The starting design was a helical minibinder of 71 residues, and it had no reliably predicted place on its target, a D-alanyl-D-alanine dipeptidase from Alcaligenaceae. Every structure here was computed, and every binding outcome was inferred from those models rather than measured.

The target sequence was: MSSPLVVITEQTHGVKIELAYATENNFTGKLIYKHATCVLHQDAEVCLKKAVEHAKRAGLTIVIYDAYRPGKAQQKLWDFLPDDHYVTPPEKGSAHTRGVAIDLGLIDQHGNVLDMGTGFDDMTNLSHTDNADLPPHIVQNRAILLGIMLHAGFKEIKYEWWHYQLPNAFDYPLLDSDLVEVV

The binder began as: MKSKEELERELERLEREYEEAVARGDEEEAAKRFRQAIFVLVEMIKRGDEDALDALAAFAAELQKNSRSQQ

Predicted starting complex, target first:
């Protein structure tokens, strides 16, 4: 039986890939992935392709910060920050480990990342998706991302402006794949 | 839920209010109306309104132009 997971590349999908956990520039300060291999469940890939088309119409490029996250990686994140406001407890299983969540931002036609007010994985309340007490241009940039992703078939979550997932994410099983190698 | 015509009227109102806020320099009100317009556009798109998809792209394109002009 074939895996439901699909490799996402800049060339095949027209995105930028900057996996934070394949660098030390993430909230743990440590490499989590050995390589910057971006992977999604095929159902989320369908929605991603729509999101890329919508972003392109607006002169924007999607930049992906994370996608499929193996259970070993989820455990490392939880061990570093055991706070269920920010990291899904291992026993519940993250939508990322089900392959149906994506963390992303937008790049404008000049190659600049749109200012979202906080960086990826900034754990402050300023990162909450429904927070409108922010400079107007940030509210507008977050609204554009929201419009692109909702139209593509994803839904937002309350706590993280960058995180989008399929609406029925927790109906998907946890996946176990070596496509993303954990350090 | 709201009819297609009600959504179209709401979008027209929000666009007008957005433009008025921009004209008077009320950046907070402009951003609020912009966000509200995006929610209406998403609802219209989910119902199959192809013109609303173009409208979403136009809103995003305007932000890119204004960002450049402020450099």
């Amino acid at each position: 039986m074939s895996s439901p997971l699909v490799v996402i590349t800049e060339q095949t999908h027209g995105v930028k890939i900057e996996l934070a956990y394949a660098t030390e520039n993430n909230f743990t300060g440590k490499l989590i992935y050995k390589h910057a291999t971006c992977v999604l469940h095929q159902d989320a890939e369908v929605c991603l392709k729509k999101a890329v088309e919508h972003a392109k119409r607006a002169g924007l490029t999607i930049v992906i910060y994370d996608a499929y996250r193996p259970g070993k990686a989820q455990q490392k994140l939880w061990d570093f920050l055991p706070d269920d406001h920010y990291v899904t407890p291992p026993e519940k299983g993250s939508a990322h480990t089900r392959g149906v969540a994506i963390d992303l931002g937008l790049i404008d036609q000049h190659g600049n990342v749109l200012d979202m007010g906080t960086g990826f994985d900034d754990m402050t309340n300023l990162s909450h998706t429904d927070n409108a007490d922010l400079p107007p241009h940030i509210v507008q940039n977050r609204a554009i991302l929201l419009g692109i992703m909702l139209h593509a078939g994803f839904k937002e979550i309350k706590y993280e402006w960058w995180h989008y997932q399929l609406p029925n994410a927790f109906d998907y099983p946890l996946l176990d794949s070596d496509l993303v190698e954990v350090v | 839920m709201k009819s297609k015509e009600e959504l179209e009227r709401e979008l027209e109102r929000l666009e007008r209010e957005y433009e008025e806020a921009v004209a008077r320099g009320d950046e907070e009100e402009a951003a609020k109306r912009f966000r509200q317009a995006i929610f209406v556009l998403v609802e219209m798109i989910k119902r199959g309104d192809e013109d609303a998809l173009d409208a979403l792209a136009a809103f995003a394109a305007e932000l890119q132009k204004n960002s450049r002009s402020q450099q």

Each round made substitutions in the template, meaning the best binder up to that point, and was judged against it.

Round one put A57M and L63I into the binder's third helix, and the ranking hardly moved. A pose did emerge, with Met57 against the target's His54 and Ile148, and Ile63 against its Gln140. Those contacts brought no clear advantage, so the starting design remained the template.

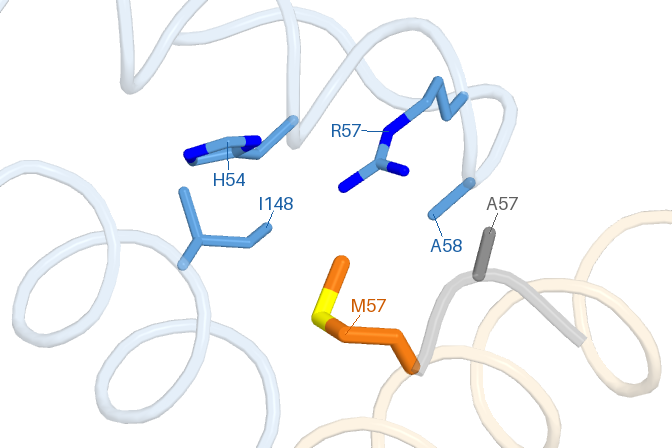
A57M beside target His54, Arg57, Ala58 and Ile148, with the old side chain gray, the new one orange and target residues blue. These views use one predicted model apiece and draw its polar contacts as dashes; the discussion ignores those that don't recur across predictions.

Round two, I38A with A61G, ranked lower. Neither this variant nor the template settled convincingly on the target, leaving no contacts to compare. Glycine tends to loosen a helix and alanine offers less nonpolar surface than isoleucine, so either could have contributed.

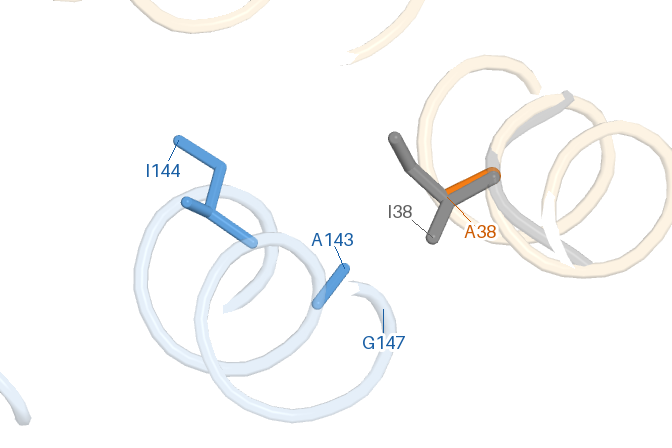
I38A with target Ala143, Ile144 and Gly147.

In round three, R35K and A57L were predicted to improve binding greatly. The binder now had a defined seat. On its second helix, Lys35 hydrogen-bonded to the backbone of target Ala132 and Leu134 and lay against Pro136 and Val139. On its third, Leu57 met target Ala58 and Ile148. An amine suits a loop's exposed carbonyls, and leucine suits a nonpolar patch, so both may have helped. The pair entered the template.

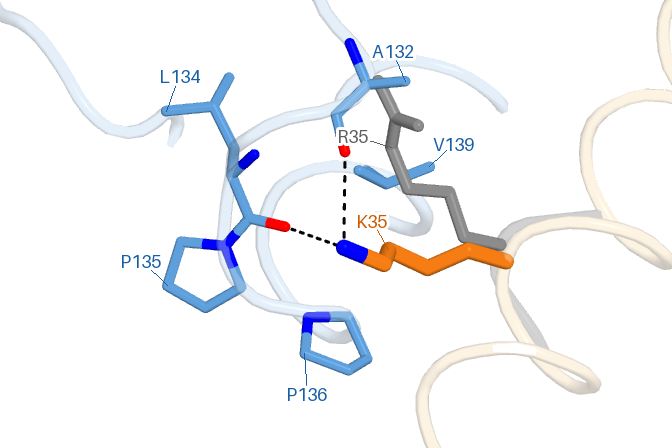
R35K with target Ala132, Leu134, Pro135, Pro136 and Val139, the old binder overlaid on the new pose.

Round four tried I38E alone, and the design ranked lower. Ile38, on the second helix, had touched target Val139, whereas the glutamate lay against Gln140 and Ala143. Nearby, binder Lys35 lost its hydrogen bond to target Leu134, and both it and binder Phe34 left target Pro136. That disturbance plausibly outweighed the contacts gained elsewhere.

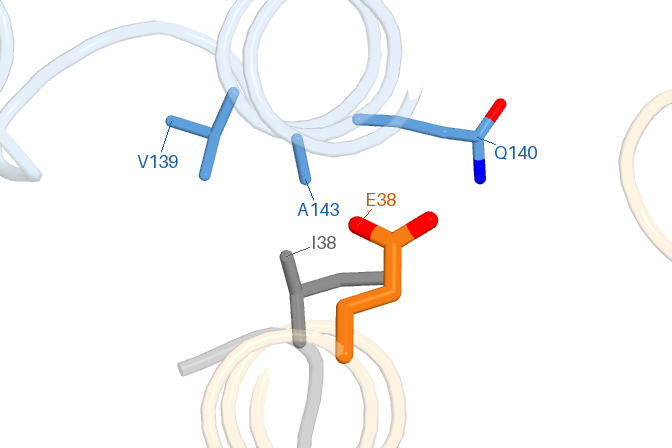
I38E near target Val139, Gln140 and Ala143.

With I45V, round five ranked higher. Ile45, further along the second helix, had reached target Gly147 and Leu150, and valine kept only Gly147. Meanwhile binder Leu53 gained target His54 and binder Ala60 gained target Leu60, although binder Leu56 left Ile144. Perhaps the smaller side chain let the helices settle more comfortably. Val45 was carried forward.

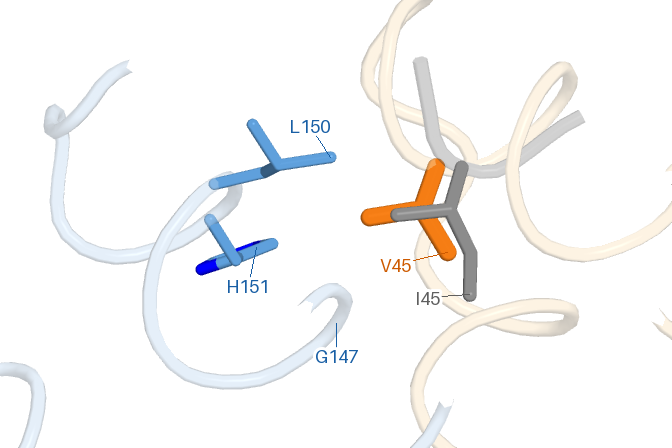
I45V facing target Gly147, Leu150 and His151.

Round six combined K35F and F39H, which were predicted to impair binding severely. Phe35 still lay on target Pro136 and Val139, but its ring could not make lysine's hydrogen bonds to the loop. His39 only grazed target Ala132 and Val139, where Phe39 had rested. Either loss could explain the fall.

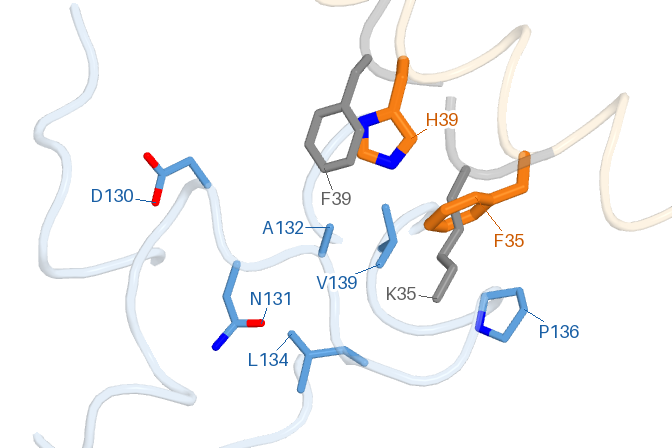
K35F and F39H with target Asp130, Asn131, Ala132, Leu134, Pro136 and Val139.

E50K and A60I, in round seven, ranked far lower. Glu50, on the third helix, had hydrogen-bonded to target His151, while lysine found no lasting partner. Ile60 kept alanine's contact with target Ile144 but traded Leu60 for Ala58, which binder Leu57 no longer touched. The missing hydrogen bond and the added bulk were both plausible causes.

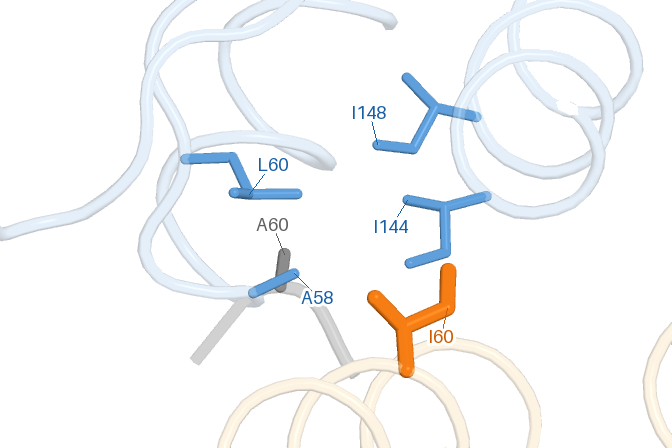
A60I with target Ala58, Leu60, Ile144 and Ile148, the old binder overlaid on the new pose.

Round eight brought A61K and L63S, and the design ranked higher. Ala61 had scarcely reached target Ala58, but lysine's longer chain rested on it. Leu63 had only skimmed target Gln140, Asn141 and Ile144, whereas serine hydrogen-bonded to Gln140. Marginal contacts had become definite ones, and both substitutions joined the template, though their separate contributions were unknown.

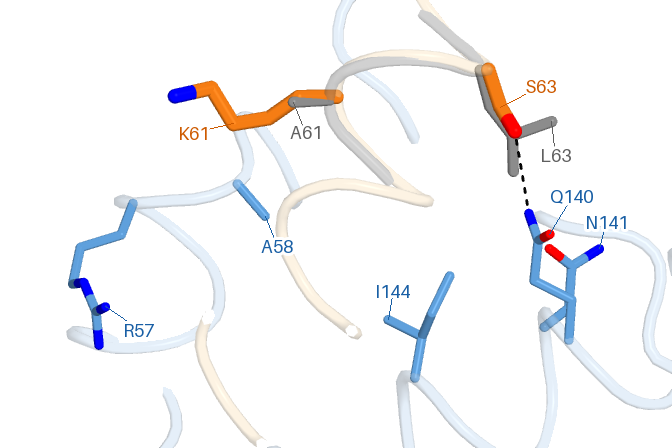
L63S and A61K with target Arg57, Ala58, Gln140, Asn141 and Ile144.

In round nine, A31V with L57R was predicted to impair binding sharply. Val31 touched target Pro136, just as alanine had. The binder's new Arg57, however, gave up leucine's contact with target Ile148 and brought a positive charge close to the target's own Arg57, whose salt bridge with binder Asp54 disappeared. Repulsion was a likely factor, though the valine could not be cleared.

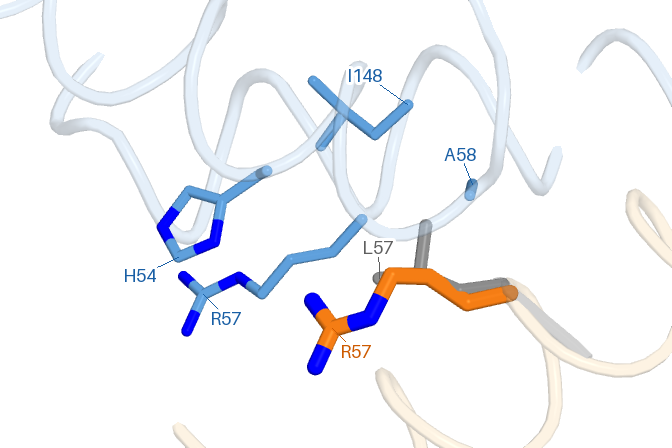
L57R beside target His54, Arg57, Ala58 and Ile148.

Round ten paired F39Y with A60P and ranked lower. Tyr39 kept target Val139 but lost Ala132. Pro60 exchanged alanine's contacts with target Leu60 and Ile144 for a backbone hydrogen bond to Gln140. The whole binder shifted, and its Ser63 lost the bond to that glutamine. Proline often bends a helix, which may explain the movement.

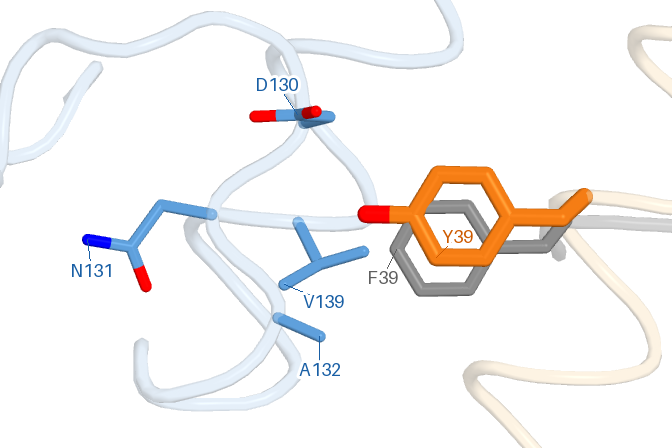
F39Y near target Asp130, Asn131, Ala132 and Val139.

Round eleven repeated I38E, now with F59A, and the pair was predicted to improve binding. This time Glu38 kept isoleucine's contact with target Val139 and added Gln140. Binder Phe59 had leaned on that same glutamine, which alanine hardly reached. Removing the ring may have made room for the glutamate, though the template had also changed since round four. Both substitutions were kept, even though binder Ala60 left target Leu60 and binder Ser63 lost its hydrogen bond.

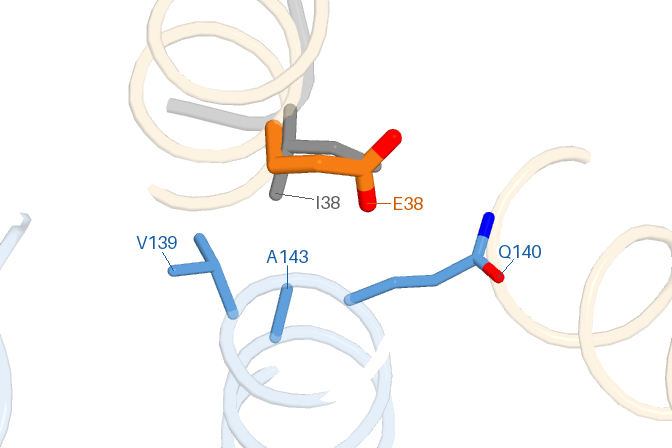
I38E alongside target Val139, Gln140 and Ala143.

V42L alone ranked far lower in round twelve. Leucine touched the same target residues as valine, Ala143 and Leu146, but its neighbors on the second helix suffered. Glu38 left target Val139, Phe39 left target Asp130, and Lys46 lost its salt bridge with target Glu156. One extra carbon seemed enough to wedge the helix out of position.

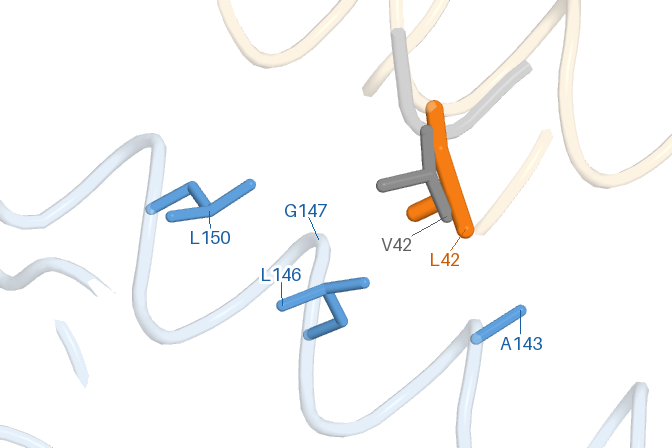
V42L facing target Ala143, Leu146, Gly147 and Leu150.

Round thirteen made the single substitution L57H, which was predicted to impair binding greatly. Histidine stayed against target His54 and Ala58 but lost Arg57 and Ile148. A new hydrogen bond from binder Lys61 to the backbone of target Arg57 did not compensate. Here position 57 was tested in isolation, and the polar ring apparently could not replace leucine's nonpolar fit.

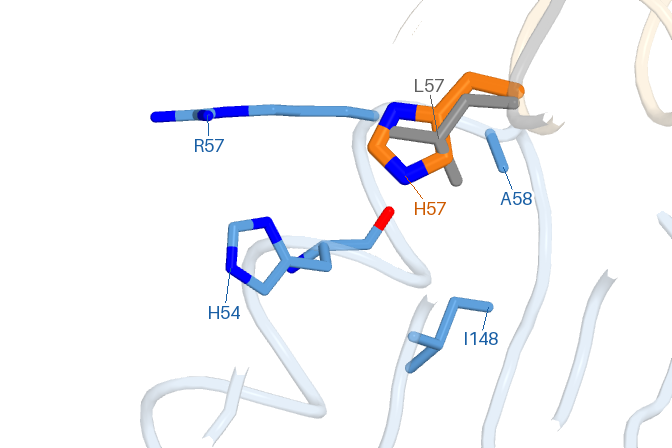
L57H among target His54, Arg57, Ala58 and Ile148.

F39Y and V45A left the ranking essentially unchanged in round fourteen. Tyr39 held target Val139 but lost Asp130 and Ala132, and Ala45 only brushed target Gly147 and His151, where valine had sat. The binder's Lys46 salt bridge also went. A new hydrogen bond from the backbone of binder Gly48 to target His151 may have offset the losses, but the contacts did not fully explain the tie. The template stood.

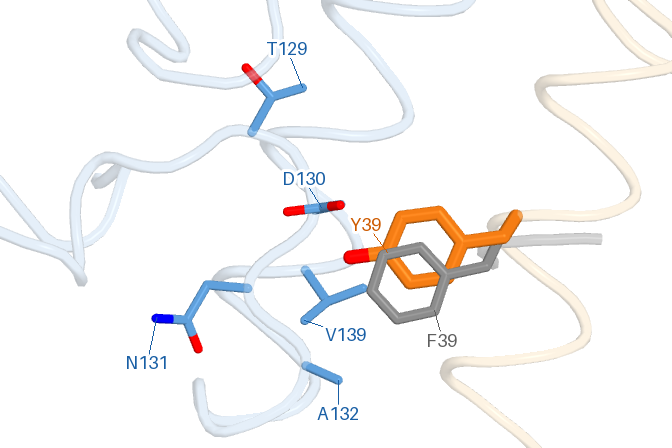
F39Y with target Thr129, Asp130, Asn131, Ala132 and Val139.

In round fifteen, L56I with A60L ranked far lower. Leu56 had rested on target Ala143 and Ala60 on Ile144, and now the binder could no longer be placed with confidence. Branching near the backbone at 56, or extra bulk at 60, may have prevented a close approach.

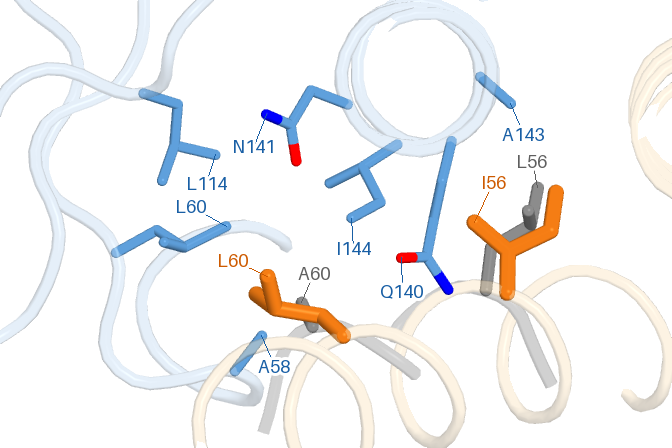
A60L and L56I with target Ala58, Leu60, Leu114, Gln140, Asn141, Ala143 and Ile144.

Round sixteen introduced A59E and Q64I, and ranked about level with the template. Glu59 hydrogen-bonded to target Gln140, which alanine had only grazed. Ile64 stayed against target Asp108 and Gln109 but lacked the hydrogen bonds that Gln64 had made to Ala58, Gln109 and His110. Gain and loss may have cancelled, and neither substitution was kept.

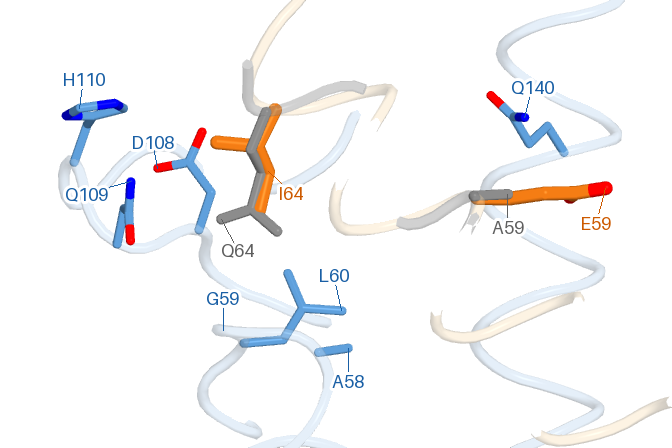
Q64I and A59E with target Ala58, Gly59, Leu60, Asp108, Gln109, His110 and Gln140.

So the best design was the template from round eleven, carrying R35K, I38E, I45V, A57L, F59A, A61K and L63S. It ranked far higher than the start and had a confidently predicted interface.

Its sequence was: MKSKEELERELERLEREYEEAVARGDEEEAAKRFKQAEFVLVEMVKRGDEDALDALLAAAKESQKNSRSQQ

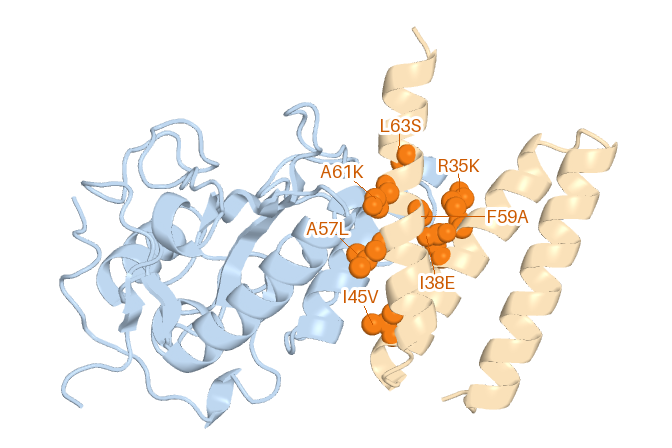
The final complex, with the target pale blue, the binder pale orange and side chains that differ from the start as orange spheres.

What, then, did this target want? The predictions favored two binder helices lying along the target helix from Pro136 to His151. At the center, they favored nonpolar binder side chains of closely matched size: valine at 42, leucine at 57, alanine at 60, and valine over isoleucine at 45. Around these, the favored design had Phe39 on the target loop, Lys35 bonding to that loop's backbone, Lys46 paired with target Glu156, and Glu50 bonding to target His151. Lys61 and Ser63 were favored as a pair, and Glu38 only in a design that also had Ala59.

The clearest things to avoid were added bulk at 42 and histidine at 57. With less certainty, because those substitutions came in pairs, the predictions also disfavored a positive charge beside target Arg57, a large residue or proline at 60, and giving up the hydrogen bonds at 35 or 50.